# Design review: an antibody Fv against the GS beta-grasp domain of human lengsin

The starting design was an antibody Fv with no well-defined predicted position on its target, the GS beta-grasp domain of human lengsin. Every structure and binding outcome here was computed, and nothing was measured.

Target: NRLQFVRFEATDLHGVSRSKTIPAHFFQEKVSHGVCMPRGYLEVIPNPKDNEMNNIRATCFNSDIVLMPELSTFRVLPWADRTARVICDTFTVTG

Starting design: VH: QITLKESGPTLVKPTQTLTLTCTFSGFSLSTFGNRASWIRQPPGKALEWLASILSSDREIYNPSLKSRLTVTKDTSKNQVVLTMTNMDPVDTATYYCARRFRNRFDYWGQGTLVTVSS VL: DIQMTQSPSSLSTSVGDRVTITCRASQDIWKFVAWYQQKPGKAPKLLIYDASKLQSGVASRFSGSGSGTDFTFTISSLQPEDVATYFCQQQLMAPFTFGQGTKLEIK

Predicted starting complex, target first:
């Protein structure tokens, strides 16, 4: 009955849910520091403002995006084995 | 310097709808991590969280009251509005707005007592 | 819903004494517990978050500890201005729930 996993979910620009699953015992530390995710996972085909977005995608593909959980959305998933989820805001890591 | 202030009626009749406004100063509702919330406290009883609004404008509600609650925000006025339908004398309480940061309530308004009676 | 059960419900003690209040969660909440002080007629004030971290501007005589389901709030040396009701709150998931409170008085 003890949770084993927590999914950190974010919605991309096209409304598609993306997630990263973290072992539950790391959960509180990951809430404090956020969860890094490769930028490409959150970007579907962009509708960019000309060259700016295309250049960012080409040069920043390996950049980390930080998922910061909104804990009010924490929910045990009854359809998944010992798994919960949180919905996250996304931020770019610029340092 | 961060302050929150509740405004609205202090007396409501049973079955009426309560509308309360929270006005924020010293921070913006659009800034990361700042989440407006409503919490009430019946006289002499425990605090009860009612609702929060997220930066994405998604609302979350206490399930026991969800059908009666609506929260909206106006970022340009730095305000959040709570609407609670079908008020009953058991809803008599002090209503607080608060800033929720990482699921703790670090700044609170002074609260407004709302009495529900005929 | 996660229930937060707080004890004692009231406590009367002397200035300078150590005060201990406990809170038990109905399920594992890691260290997602906050503690609040509420004086009569006033809004609650956040003192401790994440079980043990002191909120900015809060006196160092207040502390907290615990993890999992059992949490403790401590005032190391009671001062006259500490007369208040104290609440725990689980920070893990909605609906965010509070303990019923501990009324602290001075003899």
């Amino acid at each position: 009955n003890r949770l084993q996993f927590v999914r950190f979910e974010a919605t991309d620009l096209h409304g598609v849910s993306r997630s990263k699953t973290i072992p539950a015992h790391f959960f509180q530390e990951k809430v404090s520091h956020g969860v890094c995710m490769p930028r490409g996972y959150l970007e579907v085909i962009p509708n960019p403002k000309d060259n700016e977005m295309n250049n960012i995608r080409a040069t920043c593909f390996n950049s980390d995006i930080v998922l910061m959980p909104e804990l009010s959305t924490f929910r045990v998933l009854p359809w998944a084995d010992r798994t919960a989820r949180v919905i996250c805001d996304t931020f770019t890591v610029t340092g | 310097q961060i302050t929150l202030k509740e405004s609205g009626p202090t007396l409501v009749k049973p079955t009426q709808t309560l509308t309360l406004t929270c006005t924020f100063s010293g921070f913006s509702l659009s800034t990361f991590g700042n989440r407006a919330s409503w919490i009430r406290q019946p006289p002499g009883k425990a605090l009860e969280w009612l609702a929060s609004i997220l930066s994405s404008d998604r609302e979350i509600y206490n399930p026991s009251l969800k059908s009666r609650l609506t929260v909206t925000k106006d970022t340009s006025k730095n305000q959040v509005v709570l609407t609670m339908t079908n008020m009953d004398p058991v809803d008599t309480a002090t209503y607080y707005c608060a800033r929720r940061f990482r699921n703790r309530f670090d700044y609170w308004g002074q609260g407004t007592l709302v009495t529900v009676s005929s | 819903d996660i229930q937060m059960t707080q004890s004692p419900s009231s406590l009367s003690t002397s200035v300078g004494d150590r005060v201990t209040i406990t809170c038990r969660a109905s399920q594992d909440i890691w260290k997602f517990v906050a503690w609040y002080q509420q004086k009569p007629g006033k809004a609650p004030k956040l003192l401790i978050y994440d079980a043990s971290k002191l909120q900015s501007g809060v006196a160092s005589r207040f502390s907290g500890s615990g993890s999992g389901t059992d949490f403790t709030f401590t005032i190391s040396s009671l001062q006259p201005e500490d007369v208040a009701t104290y609440f725990c709150q689980q920070q893990l998931m909605a609906p965010f729930t509070f303990g019923q409170g501990t009324k602290l008085e001075i003899k």

Numbering runs sequentially along each chain rather than following an antibody scheme. Each candidate was made from, and compared with, the baseline, meaning the best design up to that point.

## VH Ser56→Asn/Glu59→Gln/Ile60→Leu and VL Met93→Gln

These four substitutions produced predicted binding as poor as the baseline's. They removed a negative charge from CDR-H2 and made CDR-L3 more polar, but the Fv still could not be placed reliably.

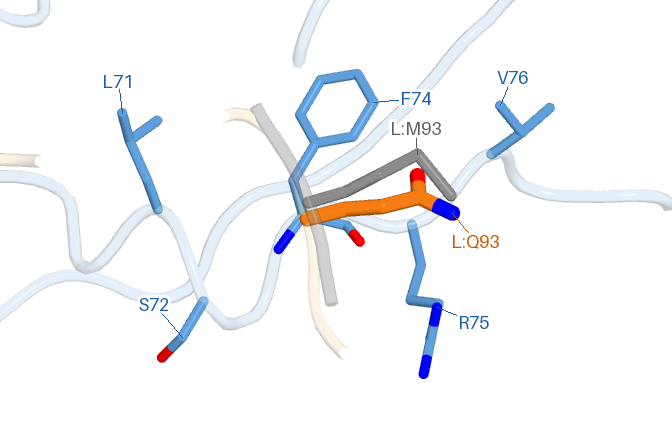
VL Met93→Gln is shown with the old side chain gray, the new one orange, and target residues including Leu71, Ser72 and Phe74 blue. Throughout, dashed lines are the polar contacts of just the one model drawn; a bond that most other predictions lack is treated as absent in the text.

## VH Arg58→Leu and VL Trp30→Ile/Ala94→Thr/Phe96→His

This candidate's modelled binding was on par with the weak baseline. Replacing a CDR-H2 charge and a CDR-L1 ring with aliphatic groups, while adding polarity to CDR-L3, yielded no interpretable interface.

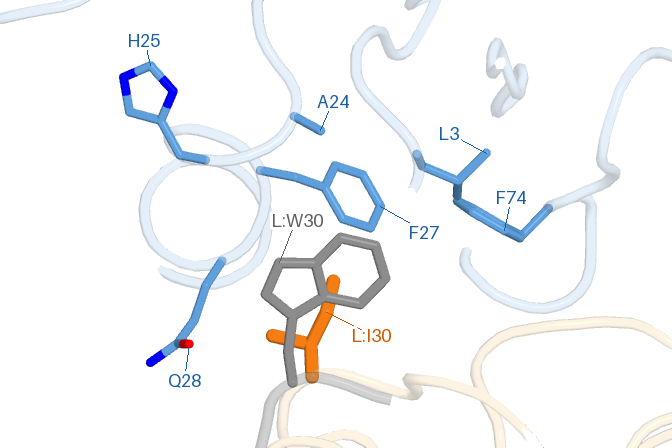
VL Trp30→Ile is shown with target Leu3, Phe27 and Phe74.

## VL Trp30→Tyr/Met93→Gln

Against the baseline, VL Trp30→Tyr/Met93→Gln tied on predicted affinity. A smaller aromatic in CDR-L1 and an amide in CDR-L3 left the docking unresolved.

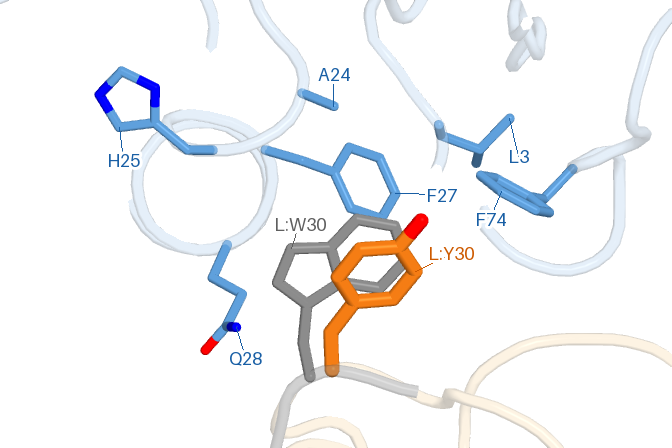
VL Trp30→Tyr appears with target Leu3, Phe27 and Gln28.

## VH Phe32→Trp/Arg35→Lys and VL Phe32→Ser/Ala94→Gln

The binder bearing these substitutions was predicted to perform as poorly as the baseline. CDR-H1 kept its aromatic and basic character and both VL sites became polar, without a credible binding mode emerging.

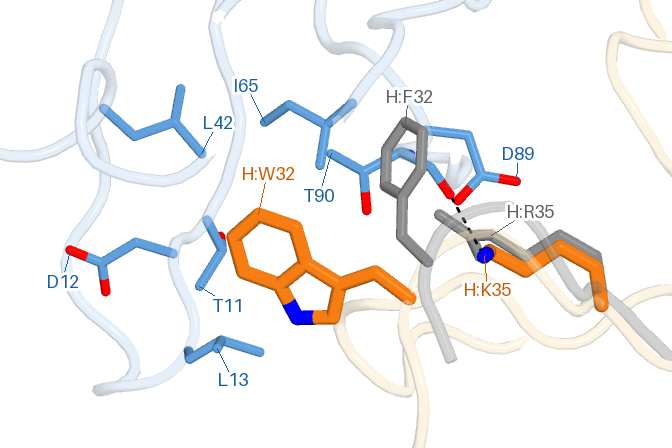
VH Phe32→Trp/Arg35→Lys is shown with target Leu13, Ile65 and Asp89, the old binder laid onto the new pose.

## VH Arg100→Val and VL Trp30→Phe

VH Arg100→Val with VL Trp30→Phe left predicted binding about where it was. Removing a CDR-H3 charge and shrinking the CDR-L1 ring gave no dependable contacts to examine.

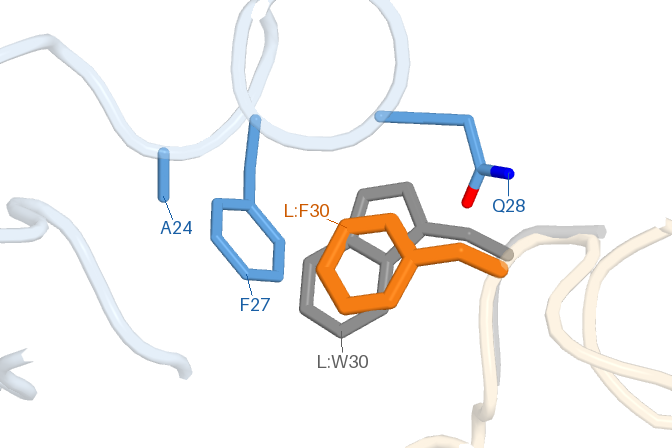
VL Trp30→Phe is shown with target Ala24, Phe27 and Gln28, the old binder laid onto the new pose.

## VL Met93→Gln

Set against the baseline, VL Met93→Gln alone was indistinguishable in computed binding. This polar replacement in CDR-L3 did not settle the pose, and the starting design remained the baseline.

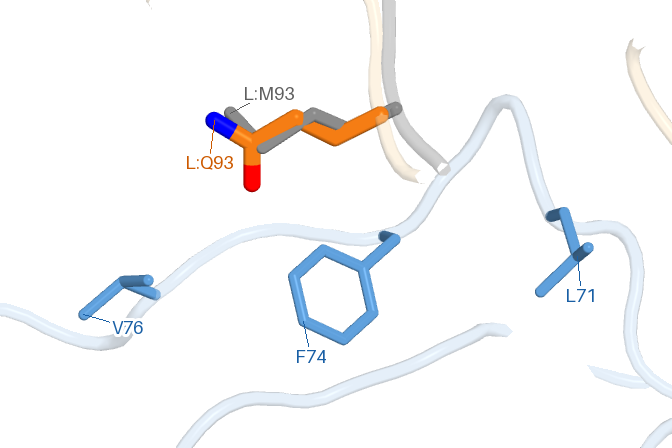
VL Met93→Gln appears with target Leu71, Phe74 and Val76.

## VH Ile60→Val/Arg102→Asn and VL Trp30→Tyr/Lys31→Gly

These four substitutions produced far tighter predicted binding than the baseline, and the Fv now took a defined position. VL Tyr30 lay against target Arg2, Leu3 and Phe27 and hydrogen-bonded to the Leu3 backbone, while the backbone of VL Gly31 bonded to target Gln28. VH Val60 and Asn102 only grazed target Ser72 and Met68, respectively.

VL Tyr30 had not sufficed earlier alongside VL Gln93. Removing the neighbouring lysine may have let CDR-L1 approach the target helix carrying Phe27 and Gln28, but no substitution could be credited alone. All four were carried forward.

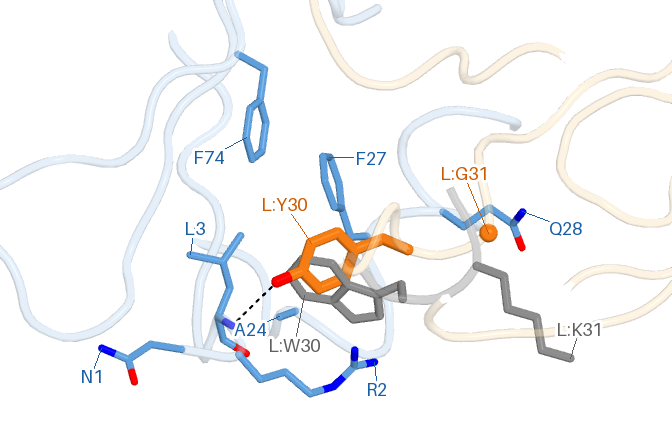
VL Trp30→Tyr/Lys31→Gly is shown with target Arg2, Leu3, Phe27 and Gln28.

## VL Phe32→Leu

The modelled binding of VL Phe32→Leu was stronger than the baseline's. In CDR-L1, phenylalanine had contacted target Phe27, Gln28, Val31 and Leu71, whereas leucine kept only Phe27 and Val31. Elsewhere, VH Phe32 gained contact with target Asp89. The smaller hydrophobic side chain perhaps let the Fv seat better against the helix, despite touching less itself. Leucine joined the baseline.

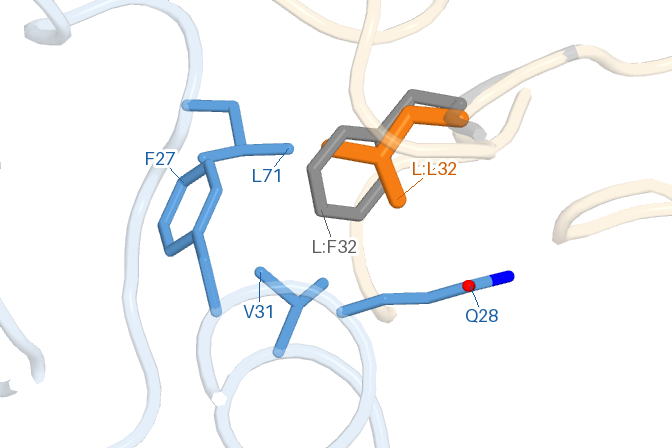
VL Phe32→Leu appears with target Phe27, Gln28, Val31 and Leu71.

## VL Gly31→Tyr

VL Gly31→Tyr greatly worsened predicted binding. Glycine's backbone had hydrogen-bonded to target Gln28, and with tyrosine the whole Fv lost its defined position. Since designs with lysine here had also lacked one, this site probably needed glycine's small size or backbone freedom. Glycine stayed.

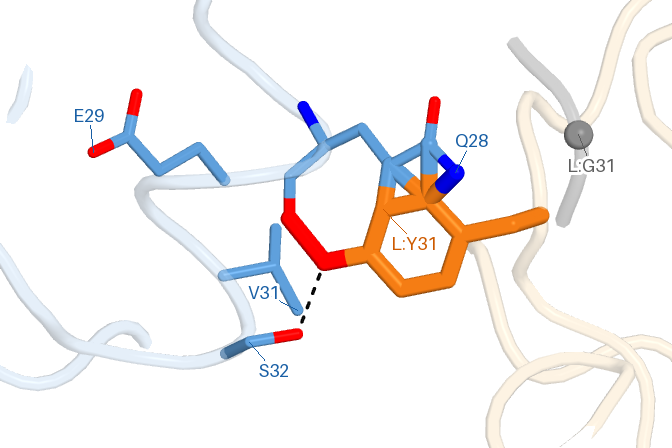
VL Gly31→Tyr is shown with target Gln28, Glu29, Val31 and Ser32.

## VL Tyr30→Trp/Ser52→Asp/Gln91→Glu/Phe96→Leu

The binder bearing these substitutions underperformed the baseline in the prediction and was set aside. VL Trp30 kept target Leu3 and Phe27 and reached Val6 and Phe74, but lost tyrosine's Arg2 contact and its bond to the Leu3 backbone. The salt bridge from VL Asp28 to target Arg2 also disappeared, as did VL Leu32's contact with target Val31.

The other VL sites behaved as before: position 52 had no lasting contact, 91 brushed target Leu71, and 96 rested on target Ser72. New hydrogen bonds from VH Arg35 to the target backbone at Met68 and Pro69 evidently did not compensate. Disruption around CDR-L1 was a plausible cause, though the added negative charges could also have mattered.

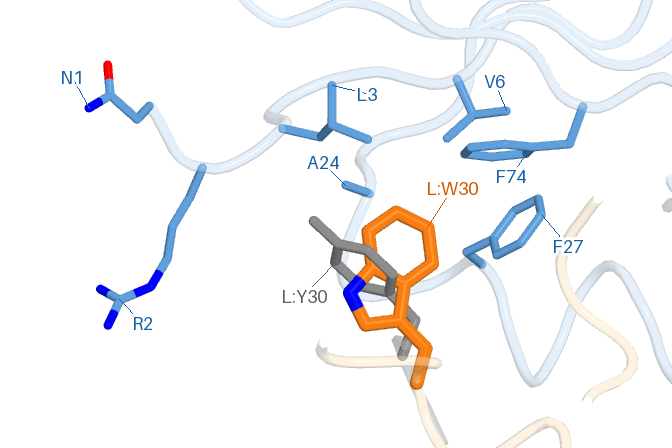
VL Tyr30→Trp appears with target Arg2, Leu3, Val6, Phe27 and Phe74.

## VH Asn102→Met/Asn103→Ile and VL Ala51→Tyr/Lys53→Ser

Together, these substitutions sharply worsened expected binding and were dropped. No reliable pose remained. In the baseline, VH Asn103 in CDR-H3 had hydrogen-bonded to the backbone of target Pro69 and Leu71, which an isoleucine side chain cannot do. VL Lys53 had bonded to target Ser32, while VH Asn102 and VL Ala51 lightly touched target Met68 and Gln28, respectively. Lost hydrogen bonds or added bulk in CDR-L2 could each have been responsible.

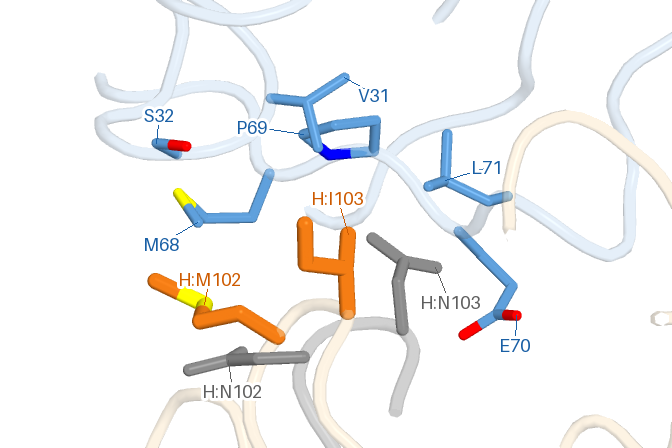
VH Asn102→Met/Asn103→Ile is shown with target Met68, Pro69, Glu70 and Leu71.

## VL Gln91→Tyr

Set against the baseline, VL Gln91→Tyr was nearly indistinguishable in computed binding and was not kept. Both side chains merely skimmed target Leu71, suggesting that this CDR-L3 site contributed little directly. Among the shifts elsewhere, VH Ser55 gained a hydrogen bond to target Asp89 while VL Lys53 lost its bond to target Ser32.

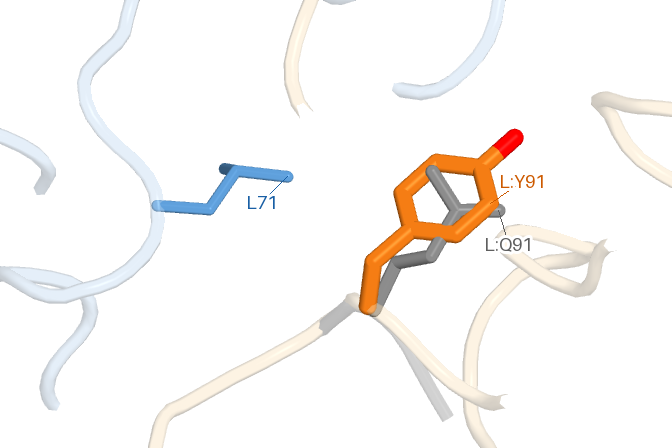
VL Gln91→Tyr appears with target Leu71.

## VH Gly33→Arg/Val60→Leu

VH Gly33→Arg/Val60→Leu produced far looser predicted binding than the baseline. VH Gly33 had just reached target Asp89, and VH Val60 had rested against target Ser72, but the candidate had no dependable placement. A nearby target aspartate was therefore no guarantee that arginine would help. Either larger side chain may have crowded the interface, and neither was retained.

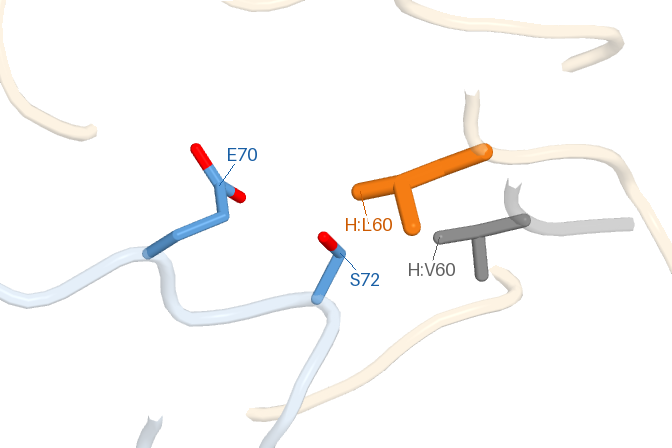
VH Val60→Leu is shown with target Glu70 and Ser72.

## VL Met93→Tyr

The modelled binding of VL Met93→Tyr was far weaker than the baseline's. Both residues contacted target Phe74. VL Tyr30 lost its packing against target Phe27, although VH gained contacts with target Val31, Met68 and Asp89. The rigid ring may have disturbed nearby CDR-L1, but the contacts did not explain so large a loss. Methionine stayed.

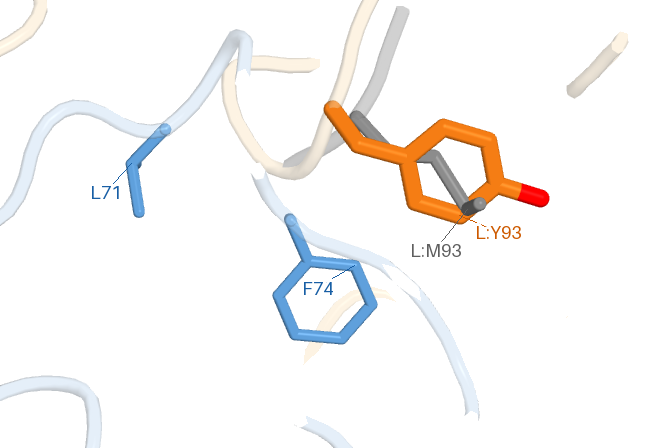
VL Met93→Tyr appears with target Leu71 and Phe74.

## VH Phe32→Tyr and VL Tyr30→Phe

Against the baseline, VH Phe32→Tyr with VL Tyr30→Phe lost on predicted affinity and was discarded. Lacking the hydroxyl, VL Phe30 still lay on target Leu3 and Phe27 and reached Ala24, but gave up the Leu3 backbone bond and the Arg2 contact. VH Tyr32 kept target Asp89 and Phe91, exchanging Thr90 for Lys49.

Farther away, VH Arg35 lost its salt bridge to target Asp89, VH Asn103 lost its bonds to the target backbone, and VL Lys53 approached the similarly charged target Arg57. Either substitution could have set off this wider rearrangement.

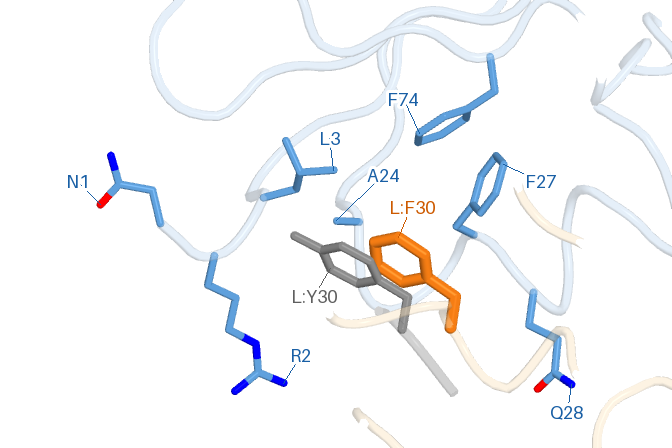
VL Tyr30→Phe is shown with target Arg2, Leu3, Ala24 and Phe27.

## VH Asn102→Met and VL Asp50→Met

The binder bearing VH Asn102→Met and VL Asp50→Met outperformed the baseline in predicted binding, and both substitutions were kept. VH Met102 packed against target Met68, which asparagine had hardly reached. In CDR-L2, VL Met50 preserved the backbone hydrogen bond to target Gln28 and traded aspartate's bond to target Ser32 for packing along Gln28, Val31 and Ser32. VL Lys53 also lost its bond to that serine.

Flexible nonpolar side chains apparently offered more than the polar contacts they displaced, though their separate contributions were unresolved. VH Met102 had also been in a candidate that lost its pose, a reminder that a poor combination does not condemn each member.

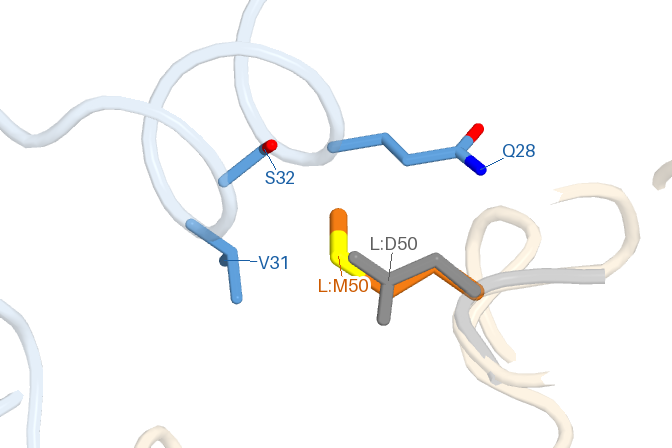
VL Asp50→Met appears with target Gln28, Val31 and Ser32.

## The resulting design

The best design combined VH Ile60→Val/Arg102→Met with VL Trp30→Tyr/Lys31→Gly/Phe32→Leu/Asp50→Met. Its predicted binding was far better than the start's, with moderate confidence in the interface.

Final design: VH: QITLKESGPTLVKPTQTLTLTCTFSGFSLSTFGNRASWIRQPPGKALEWLASILSSDREVYNPSLKSRLTVTKDTSKNQVVLTMTNMDPVDTATYYCARRFMNRFDYWGQGTLVTVSS VL: DIQMTQSPSSLSTSVGDRVTITCRASQDIYGLVAWYQQKPGKAPKLLIYMASKLQSGVASRFSGSGSGTDFTFTISSLQPEDVATYFCQQQLMAPFTFGQGTKLEIK

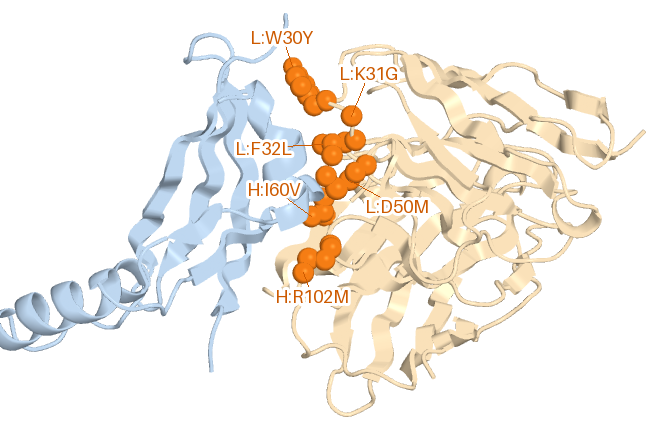
The whole final complex is shown with the target pale blue, the binder pale orange, and side chains differing from the start as orange spheres.

## What this target wants from a binder

The predictions favored a compact CDR-L1 against target Leu3 and the helix bearing Phe27, Gln28 and Val31. That meant tyrosine at VL 30 for packing and a hydrogen bond, glycine at VL 31, and leucine rather than phenylalanine at VL 32. The last two preferences had support from single substitutions. Methionines at VL 50 and VH 102 were favored as a pair, covering that helix and target Met68.

In the final model, VL Leu92 and Met93 covered target Phe74, VH Val60 and VL Phe96 met target Ser72, VH Phe32 lay on target Phe91, and VH Asn103 bonded to the target backbone at Pro69 and Leu71. Salt bridges joined VH Arg35 to target Glu70 and Asp89, VH Arg100 to target Glu70, and VL Asp28 to target Arg2, though none was tested alone. VH Arg58 remained near target Arg85, a possible repulsion.

The predictions most clearly disfavored tyrosine at VL 31 or 93. On the weaker evidence of combined substitutions, they also argued against tryptophan or phenylalanine at VL 30, isoleucine at VH 103, and added bulk at VH 33 and 60.